Nanobody substitutions against a HicB-like antitoxin domain protein

Target, a HicB-like antitoxin domain-containing protein: MKKYLIVIEPTQTGFSAYSPDLPGCVSTGRTREEVEQNMREAIAFHLDGLREEGEPVPEPQTYSAYVELPT

Starting nanobody (VHH): QVQLVESGGGLVQPGGSLRLSCAASGFTISDYWMIWVRQAPGKGPEWIAYIHKGSITHRDDSTKGRFTISRDNAKNTLYLQMTSLKPEDTALYYCARRRRGGKRNDYRGPGTQVTVSS

The predicted pose of the binder on its target:
């Protein structure tokens, strides 16, 4: 099972998310849980669309990290 | 009973823009994943974008961010906004409905031709 990183950002009305390894795949939701579920579905459709057309599926390559800085 | 009818295609010069429409009847588009697909002469079908609820996914590796899917639920209509059109975008564009729980489209429209040529 492959894991694709998603990035969730707050918005005026809730949250938005994208996946760095799948350009063009985005979702919105009113809560973090909703946007996470919506991204899971959107990623699944993106990958299915690539597979149905015989296209290569991008490998998950992106990692996240937090850098602590003095304030 | 389910019907999808595309419009908005035509001949356009390179660099131009078009907005394609897909009018749906016999079902509510917000209940399904809806898809734009194009097929160029001599090539297989290429999905362009999917939309459902608050989610979209575009084939940005191919379209380079130039195409945007949207919908108007009150008009039961799907759109594809195309900008910076290039000759390689010449194709028959059609919309389709994704079968619930399935990996196949169950209905599509006849398509609208987009021709990008000087």
């Amino acid at each position: 099972m492959k894991k694709y990183l998603i990035v969730i950002e707050p918005t005026q009305t809730g949250f938005s998310a994208y996946s760095p390894d799948l350009p063009g795949c985005v979702s919105t939701g009113r809560t973090r849980e909703e946007v996470e579920q919506n991204m899971r579905e959107a990623i699944a459709f993106h990958l299915d669309g690539l597979r149905e057309e015989g296209e290569p599926v991008p490998e998950p390559q992106t990692y996240s990290a937090y850098v602590e800085l003095p304030t | 009973q389910v019907q999808l009818v595309e419009s908005g295609g035509g001949l356009v010069q390179p660099g131009g823009s078009l907005r394609l429409s897909c009018a749906a009847s016999g079902f509510t588009i917000s209940d399904y994943w809806m898809i734009w697909v194009r097929q160029a002469p001599g090539k297989g079908p290429e999905w362009i974008a999917y939309i459902h609820k608050g989610s979209i996914t575009h084939r940005d590796d191919s379209t380079k961010g130039r195409f945007t899917i949207s919908r108007d639920n009150a008009k039961n209509t799907l759109y594809l906004q195309m900008t910076s059109l290039k000759p390689e975008d010449t194709a028959l564009y059609y919309c389709a409905r994704r079968r619930r729980g399935g990996k196949r489209n169950d209905y599509r429209g006849p398509g609208t031709q987009v021709t990008v040529s000087s």

The site on the target combines a strand running from Cys25 to Thr28, the preceding loop residues Pro23 and Gly24, and a helical surface from Asn38 to Glu53. That surface displays Ala42, Phe45, His46 and Gly49 alongside the acidic Glu41, Asp48, Glu52 and Glu53.

All structures and binding outcomes here come from computation, not measurement. Residues are numbered sequentially along each chain, not by an antibody scheme. Each step makes a substitution in the binder and compares the result with the baseline, the best design so far, which at first is the starting nanobody.

Step 1. Problem: Is the Lys103→His variant, altered in CDR3, predicted to bind worse than the baseline? Solution: Yes, worse. Lys103 only grazes the target's Asp48 and Glu52, and the histidine variant cannot be placed reliably on the target. Histidine is mostly neutral, so the cost may come from losing a positive charge near these acids.

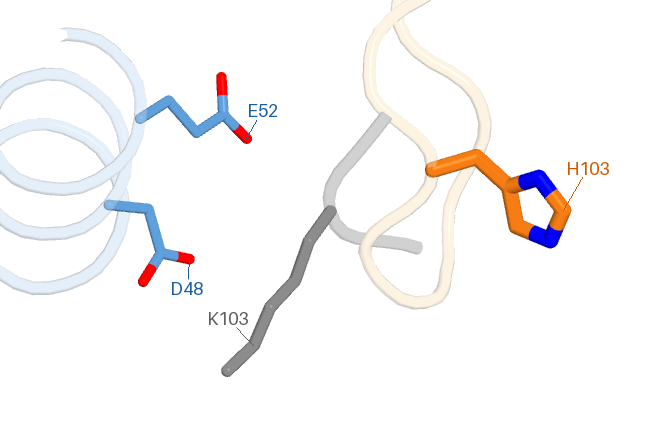
Lys103→His near the target's Asp48 and Glu52, with the old side chain gray, the new one orange and target residues blue. The close-ups each come from a single predicted structure, whose polar contacts are dashed; the text counts only contacts that most of the models share.

Step 2. Problem: Is any binding penalty predicted from Ser55→His in CDR2? Solution: Yes, a penalty. Ser55 hydrogen-bonds to the target's Ser27 and to the backbone of its Asn38, linking strand and helix. The variant has no dependable pose, but a ring plausibly fits poorly where a small hydroxyl makes that link.

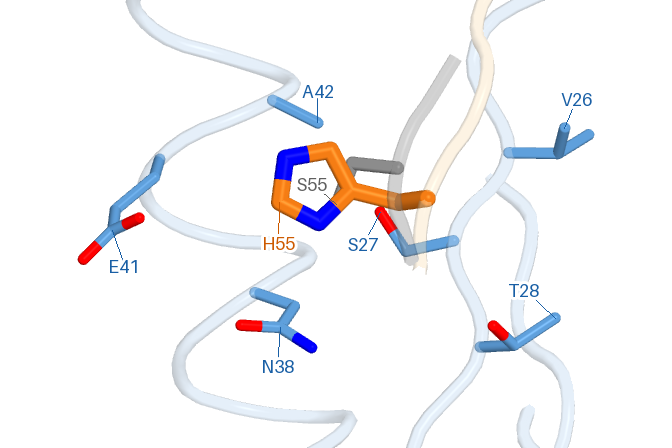
Ser55→His among the target's Val26, Ser27, Thr28, Asn38, Glu41 and Ala42.

Step 3. Problem: Is the binder with Ile56→Tyr in CDR2 expected to bind more tightly or more loosely? Solution: More loosely. Ile56 pairs its backbone with that of the target's Val26 and also rests against that residue. How the variant sits is uncertain; the larger, more polar tyrosine may suit this valine less well than an aliphatic side chain does.

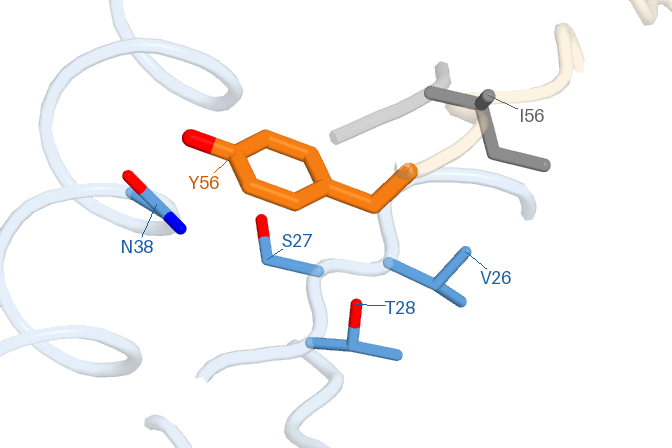
Ile56→Tyr laid onto the earlier design's pose, with the target's Val26, Ser27, Thr28 and Asn38.

Step 4. Problem: Is predicted binding weaker or stronger with Gly54→His in CDR2? Solution: Neither, so the baseline keeps glycine. Both residues make a backbone-to-backbone hydrogen bond with the target's Thr28, which may explain the tolerance, since that bond needs no particular side chain. The binder's Trp33 also gains a hydrogen bond to the target's Glu41, without evident benefit.

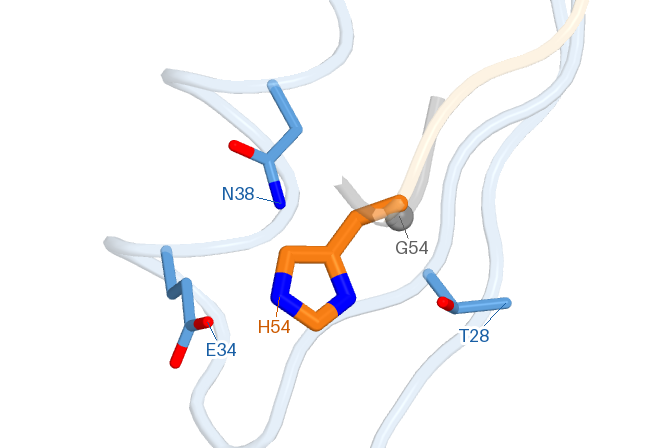
Gly54→His beside the target's Thr28, Glu34 and Asn38.

Step 5. Problem: Is the Thr57→Pro variant, altered in CDR2, modelled as a worse binder than the baseline? Solution: Yes, worse. Thr57 lies against the target's Cys25 and His46 and hydrogen-bonds to the latter, while the variant finds no convincing position. Proline lacks both the hydroxyl and a backbone NH, and may distort a segment that pairs with the target's strand.

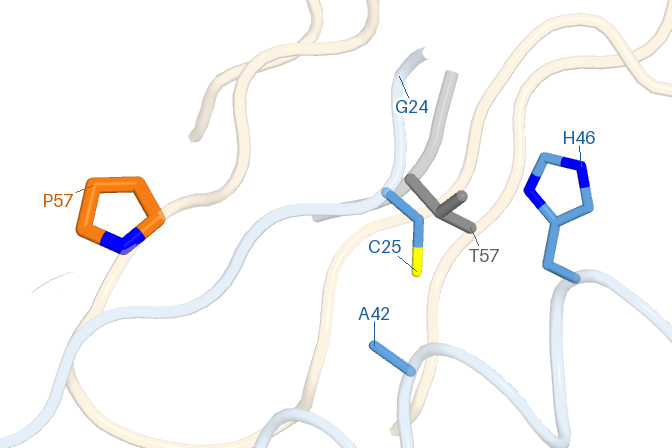
Thr57→Pro laid onto the earlier design's pose, with the target's Gly24, Cys25, Ala42 and His46.

Step 6. Problem: Does Tyr50→Trp in CDR2 carry any computed binding penalty? Solution: None, and no bonus either, so tyrosine stays. Either aromatic ring contacts the target's Phe45. Elsewhere, the binder's Arg59 and Arg98 gain salt bridges to the target's Glu55 and Asp48, respectively. Arg59 leaves the target's Leu50, however, and the binder's Asp60 loses its hydrogen bond to the target's Gly24 backbone, so the changes may cancel.

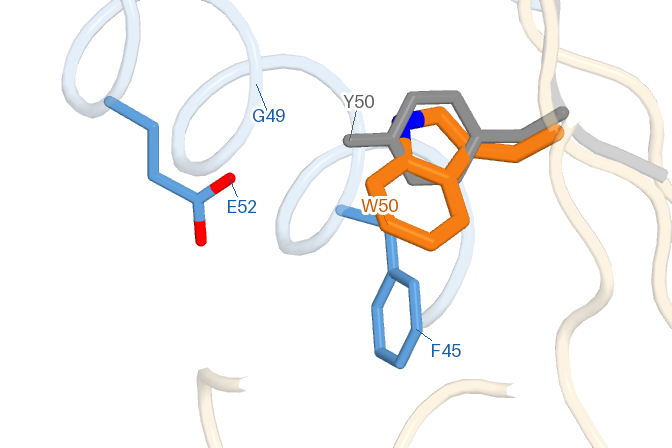
Tyr50→Trp near the target's Phe45, Gly49 and Glu52.

Step 7. Problem: Does Ser55→Gln in CDR2 make predicted binding tighter or looser? Solution: Looser. With no trustworthy pose, it is unclear whether anything replaces serine's bonds to the target's Ser27 and Asn38. Glutamine can form hydrogen bonds too, but it is longer, which suggests that polarity alone is insufficient here.

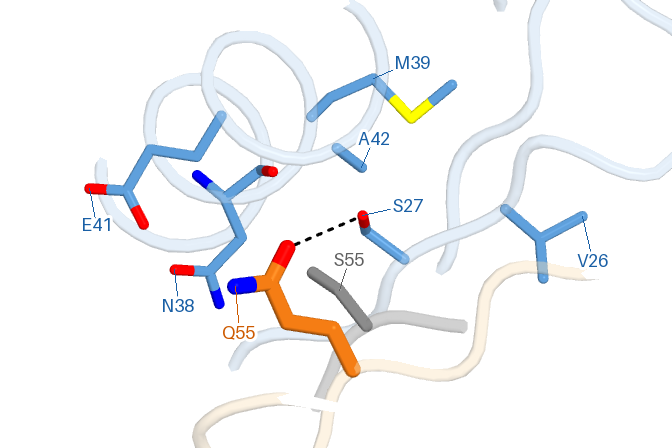
Ser55→Gln among the target's Val26, Ser27, Asn38, Met39, Glu41 and Ala42.

Step 8. Problem: Is the binder with Ile in CDR1, through Trp33→Ile, expected to be weaker or stronger? Solution: Neither, and tryptophan stays. Trp33 covers the target's Glu41, Ala42 and Phe45, whereas isoleucine makes no lasting contact. The binder's Ile35, Trp47 and Thr57 now meet Phe45, perhaps compensating. Meanwhile, Trp47 loses its hydrogen bond to the target's Gly49 backbone, and the binder's Arg98 loses its salt bridge to the target's Glu52.

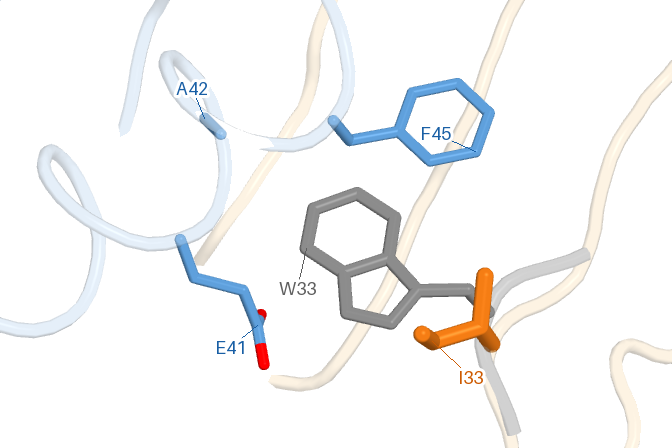
Trp33→Ile beside the target's Glu41, Ala42 and Phe45.

Step 9. Problem: Is the Arg98→Leu variant, altered in CDR3, predicted to bind worse than the baseline? Solution: Yes, worse. Arg98 leans on the target's Phe45 and forms a salt bridge with its Glu52. The variant's placement is unresolved, but leucine offers only a nonpolar surface, so the missing charge or shorter reach may be responsible.

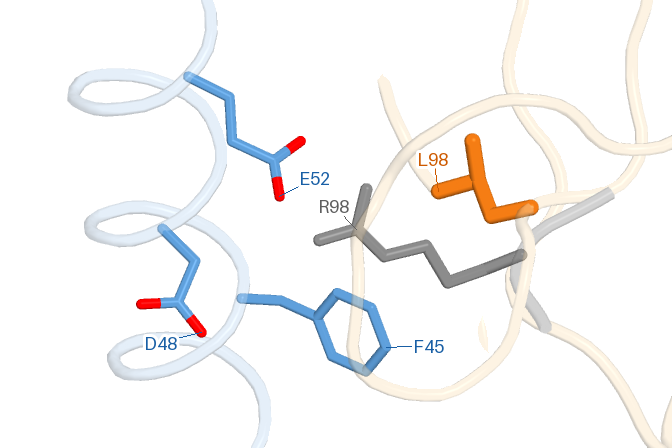
Arg98→Leu near the target's Phe45, Asp48 and Glu52.

Step 10. Problem: Is any binding penalty expected from Ser55→Tyr in CDR2? Solution: Yes, a penalty. The complex cannot be modelled with confidence. Tyrosine retains a hydroxyl but holds it beyond a bulky ring, probably too far out to reproduce serine's bonds to the target's Ser27 and Asn38.

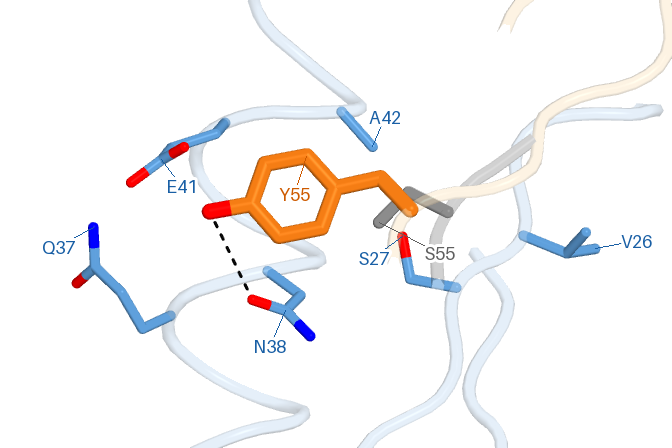
Ser55→Tyr among the target's Val26, Ser27, Gln37, Asn38, Glu41 and Ala42.

Step 11. Problem: With Ser55→Leu in CDR2, is the binder modelled to hold more tightly or more loosely? Solution: More loosely. Leucine's side chain cannot hydrogen-bond to the target's Ser27 or Asn38, and no reliable pose emerges. Histidine, glutamine, tyrosine and leucine differ in chemistry but are all larger than serine, pointing to limited room between the target's strand and helix.

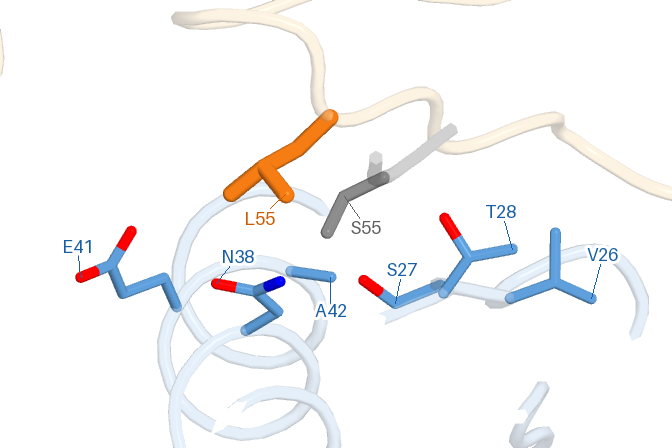
Ser55→Leu among the target's Val26, Ser27, Thr28, Asn38, Glu41 and Ala42.

Step 12. Problem: Is computed binding weaker or stronger with Arg104→Glu in CDR3? Solution: Weaker. Arg104 has no persistent target contact and the variant's pose is uncertain, so contacts do not explain this result. One possibility is that reversing the charge reduces attraction to an acidic site.

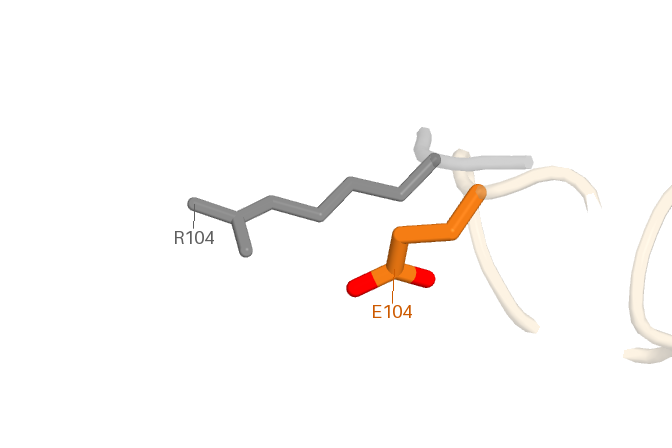
Arg104→Glu, with no target residue close enough to be drawn.

Step 13. Problem: Is the Thr57→Asn variant, altered in CDR2, expected to bind worse than the baseline? Solution: Yes, worse. Its contacts cannot be assigned reliably. Asparagine remains polar but lacks threonine's methyl group, and may fit less snugly against the target's Cys25 and His46.

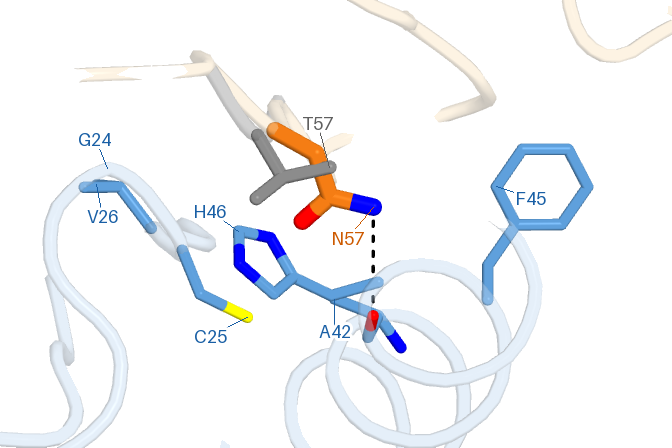
Thr57→Asn among the target's Gly24, Cys25, Val26, Ala42, Phe45 and His46.

Step 14. Problem: Does Thr57→Gln in CDR2 bring any predicted binding penalty? Solution: Yes, a large one. Again the binder has no well-defined placement. A longer, flexible amide seems a poor substitute for threonine's packing against the target's Cys25 and His46, though the contacts do not show why it costs more than asparagine.

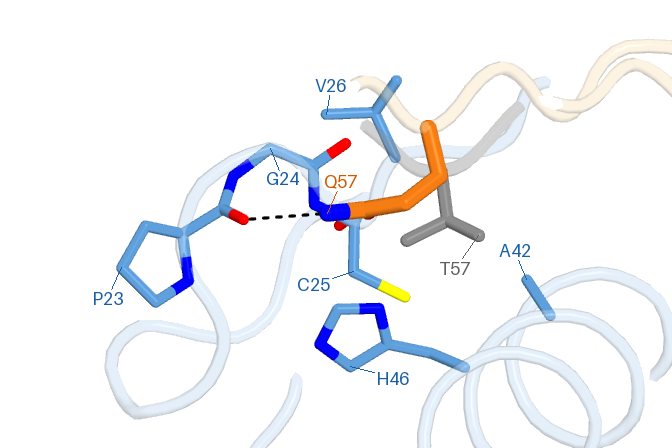
Thr57→Gln among the target's Pro23, Gly24, Cys25, Val26, Ala42 and His46.

Step 15. Problem: Is the binder with Thr57→Tyr in CDR2 predicted to bind more tightly or more loosely? Solution: More tightly, and it becomes the baseline. Tyrosine gives up threonine's hydrogen bond but packs against the target's Gly24 as well as Cys25 and His46. The binder's Tyr50 now hydrogen-bonds to His46, and its Ile35 and Trp47 reach the target's Phae45. In exchange, Trp47 loses its contact with His46 and its bond to the target's Gly49 backbone, and the binder's Arg59 leaves the target's Leu50. A broad ring may supply packing that proline and the amides cannot.

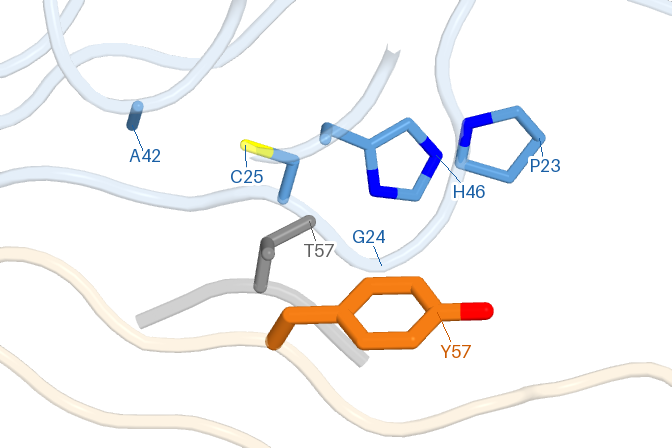
Thr57→Tyr among the target's Pro23, Gly24, Cys25, Ala42 and His46.

Step 16. Problem: Is modelled binding weaker or stronger with Ile56→Leu in CDR2, next to the binder's new Tyr57? Solution: Much stronger, and the baseline now carries both substitutions. Isoleucine and leucine make the same backbone-to-backbone hydrogen bond with the target's Val26, so the contacts do not explain the gain. Moving the side chain's branch farther from the backbone may ease the local fit while preserving size and nonpolar character.

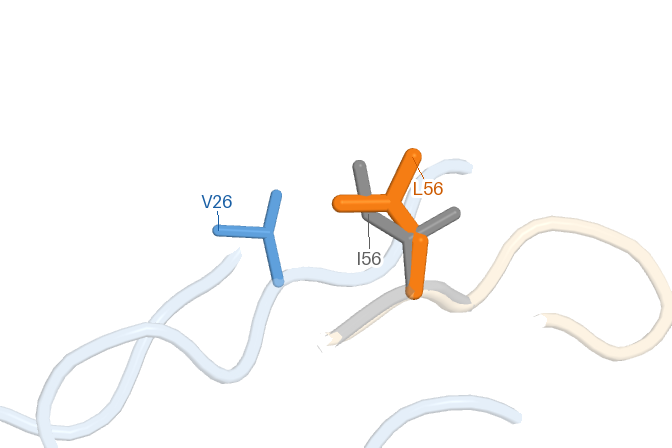
Ile56→Leu beside the target's Val26.

Step 17. Problem: Is the Ile35→Leu variant, altered in CDR1, predicted to bind worse than this baseline? Solution: No, they are comparable, and isoleucine stays. Both side chains touch the target's Phae45, suggesting that either aliphatic shape serves. The binder's Arg59 gains a salt bridge to the target's Glu55, with no clear advantage.

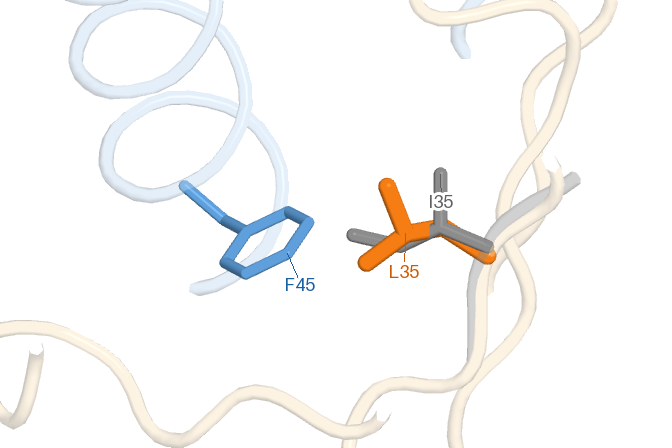
Ile35→Leu beside the target's Phe45.

Step 18. Problem: Is any binding penalty computed for Trp33→Thr in CDR1? Solution: Yes, a large one. The ring that covers the target's Glu41, Ala42 and Phe45 is gone, and the variant cannot be positioned with confidence. Because isoleucine is tolerated in step 8, ring loss alone may not be the cause. Threonine's polarity could matter, as could the different baseline.

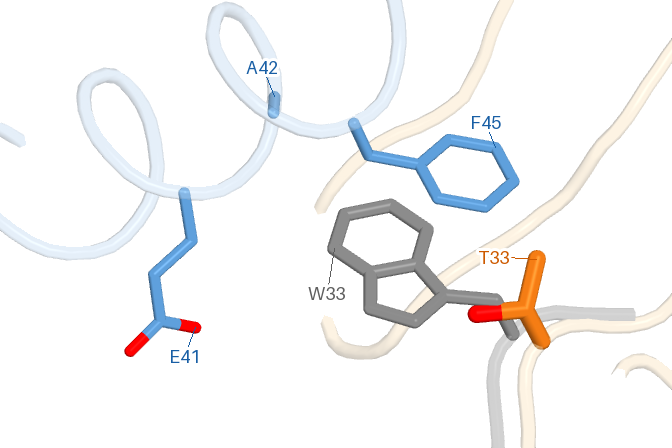
Trp33→Thr beside the target's Glu41, Ala42 and Phe45.

The best design overall carries Thr57→Tyr and Ile56→Leu. It is predicted to bind far better than the starting nanobody, with moderate confidence in the modelled interface.

Final sequence: QVQLVESGGGLVQPGGSLRLSCAASGFTISDYWMIWVRQAPGKGPEWIAYIHKGSLYHRDDSTKGRFTISRDNAKNTLYLQMTSLKPEDTALYYCARRRRGGKRNDYRGPGTQVTVSS

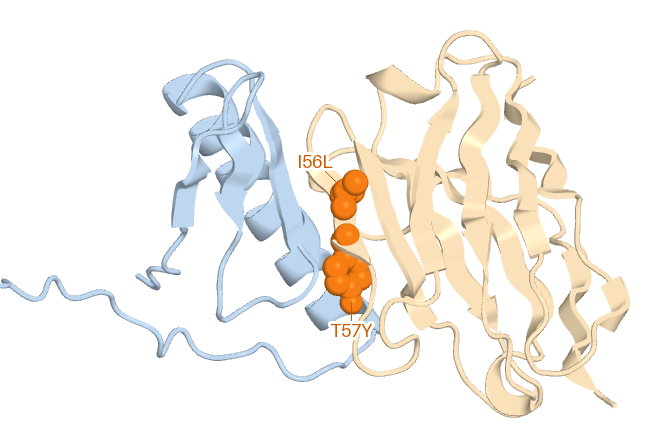
The whole final complex, with the target pale blue, the binder pale orange and the substituted side chains, Leu56 and Tyr57, as orange spheres.

The predictions favor a binder whose CDR2 runs along the target's strand and adjoining loop, with binder residues 54, 56 and 58 making backbone hydrogen bonds to the target's Thr28, Val26 and Gly24. Within that binder segment, they prefer a small serine at 55, leucine at 56 and tyrosine's broad ring at 57, while 54 accepts glycine or histidine.

On the helix, the favored design surrounds the target's Phe45 with the binder's Trp33, Ile35, Trp47, Tyr50 and Arg98. Isoleucine or leucine serves at 35, and tyrosine or tryptophan at 50 in the starting design. The binder's basic Lys53, Arg59 and Arg98 pair with the target's Glu41, Glu53 and Glu52, respectively.

The predictions argue against larger residues at binder position 55, tyrosine at 56, proline or amides at 57, and threonine at 33. They also favor keeping CDR3's positive side chains at 98, 103 and 104, even where these make little or no direct contact with the target.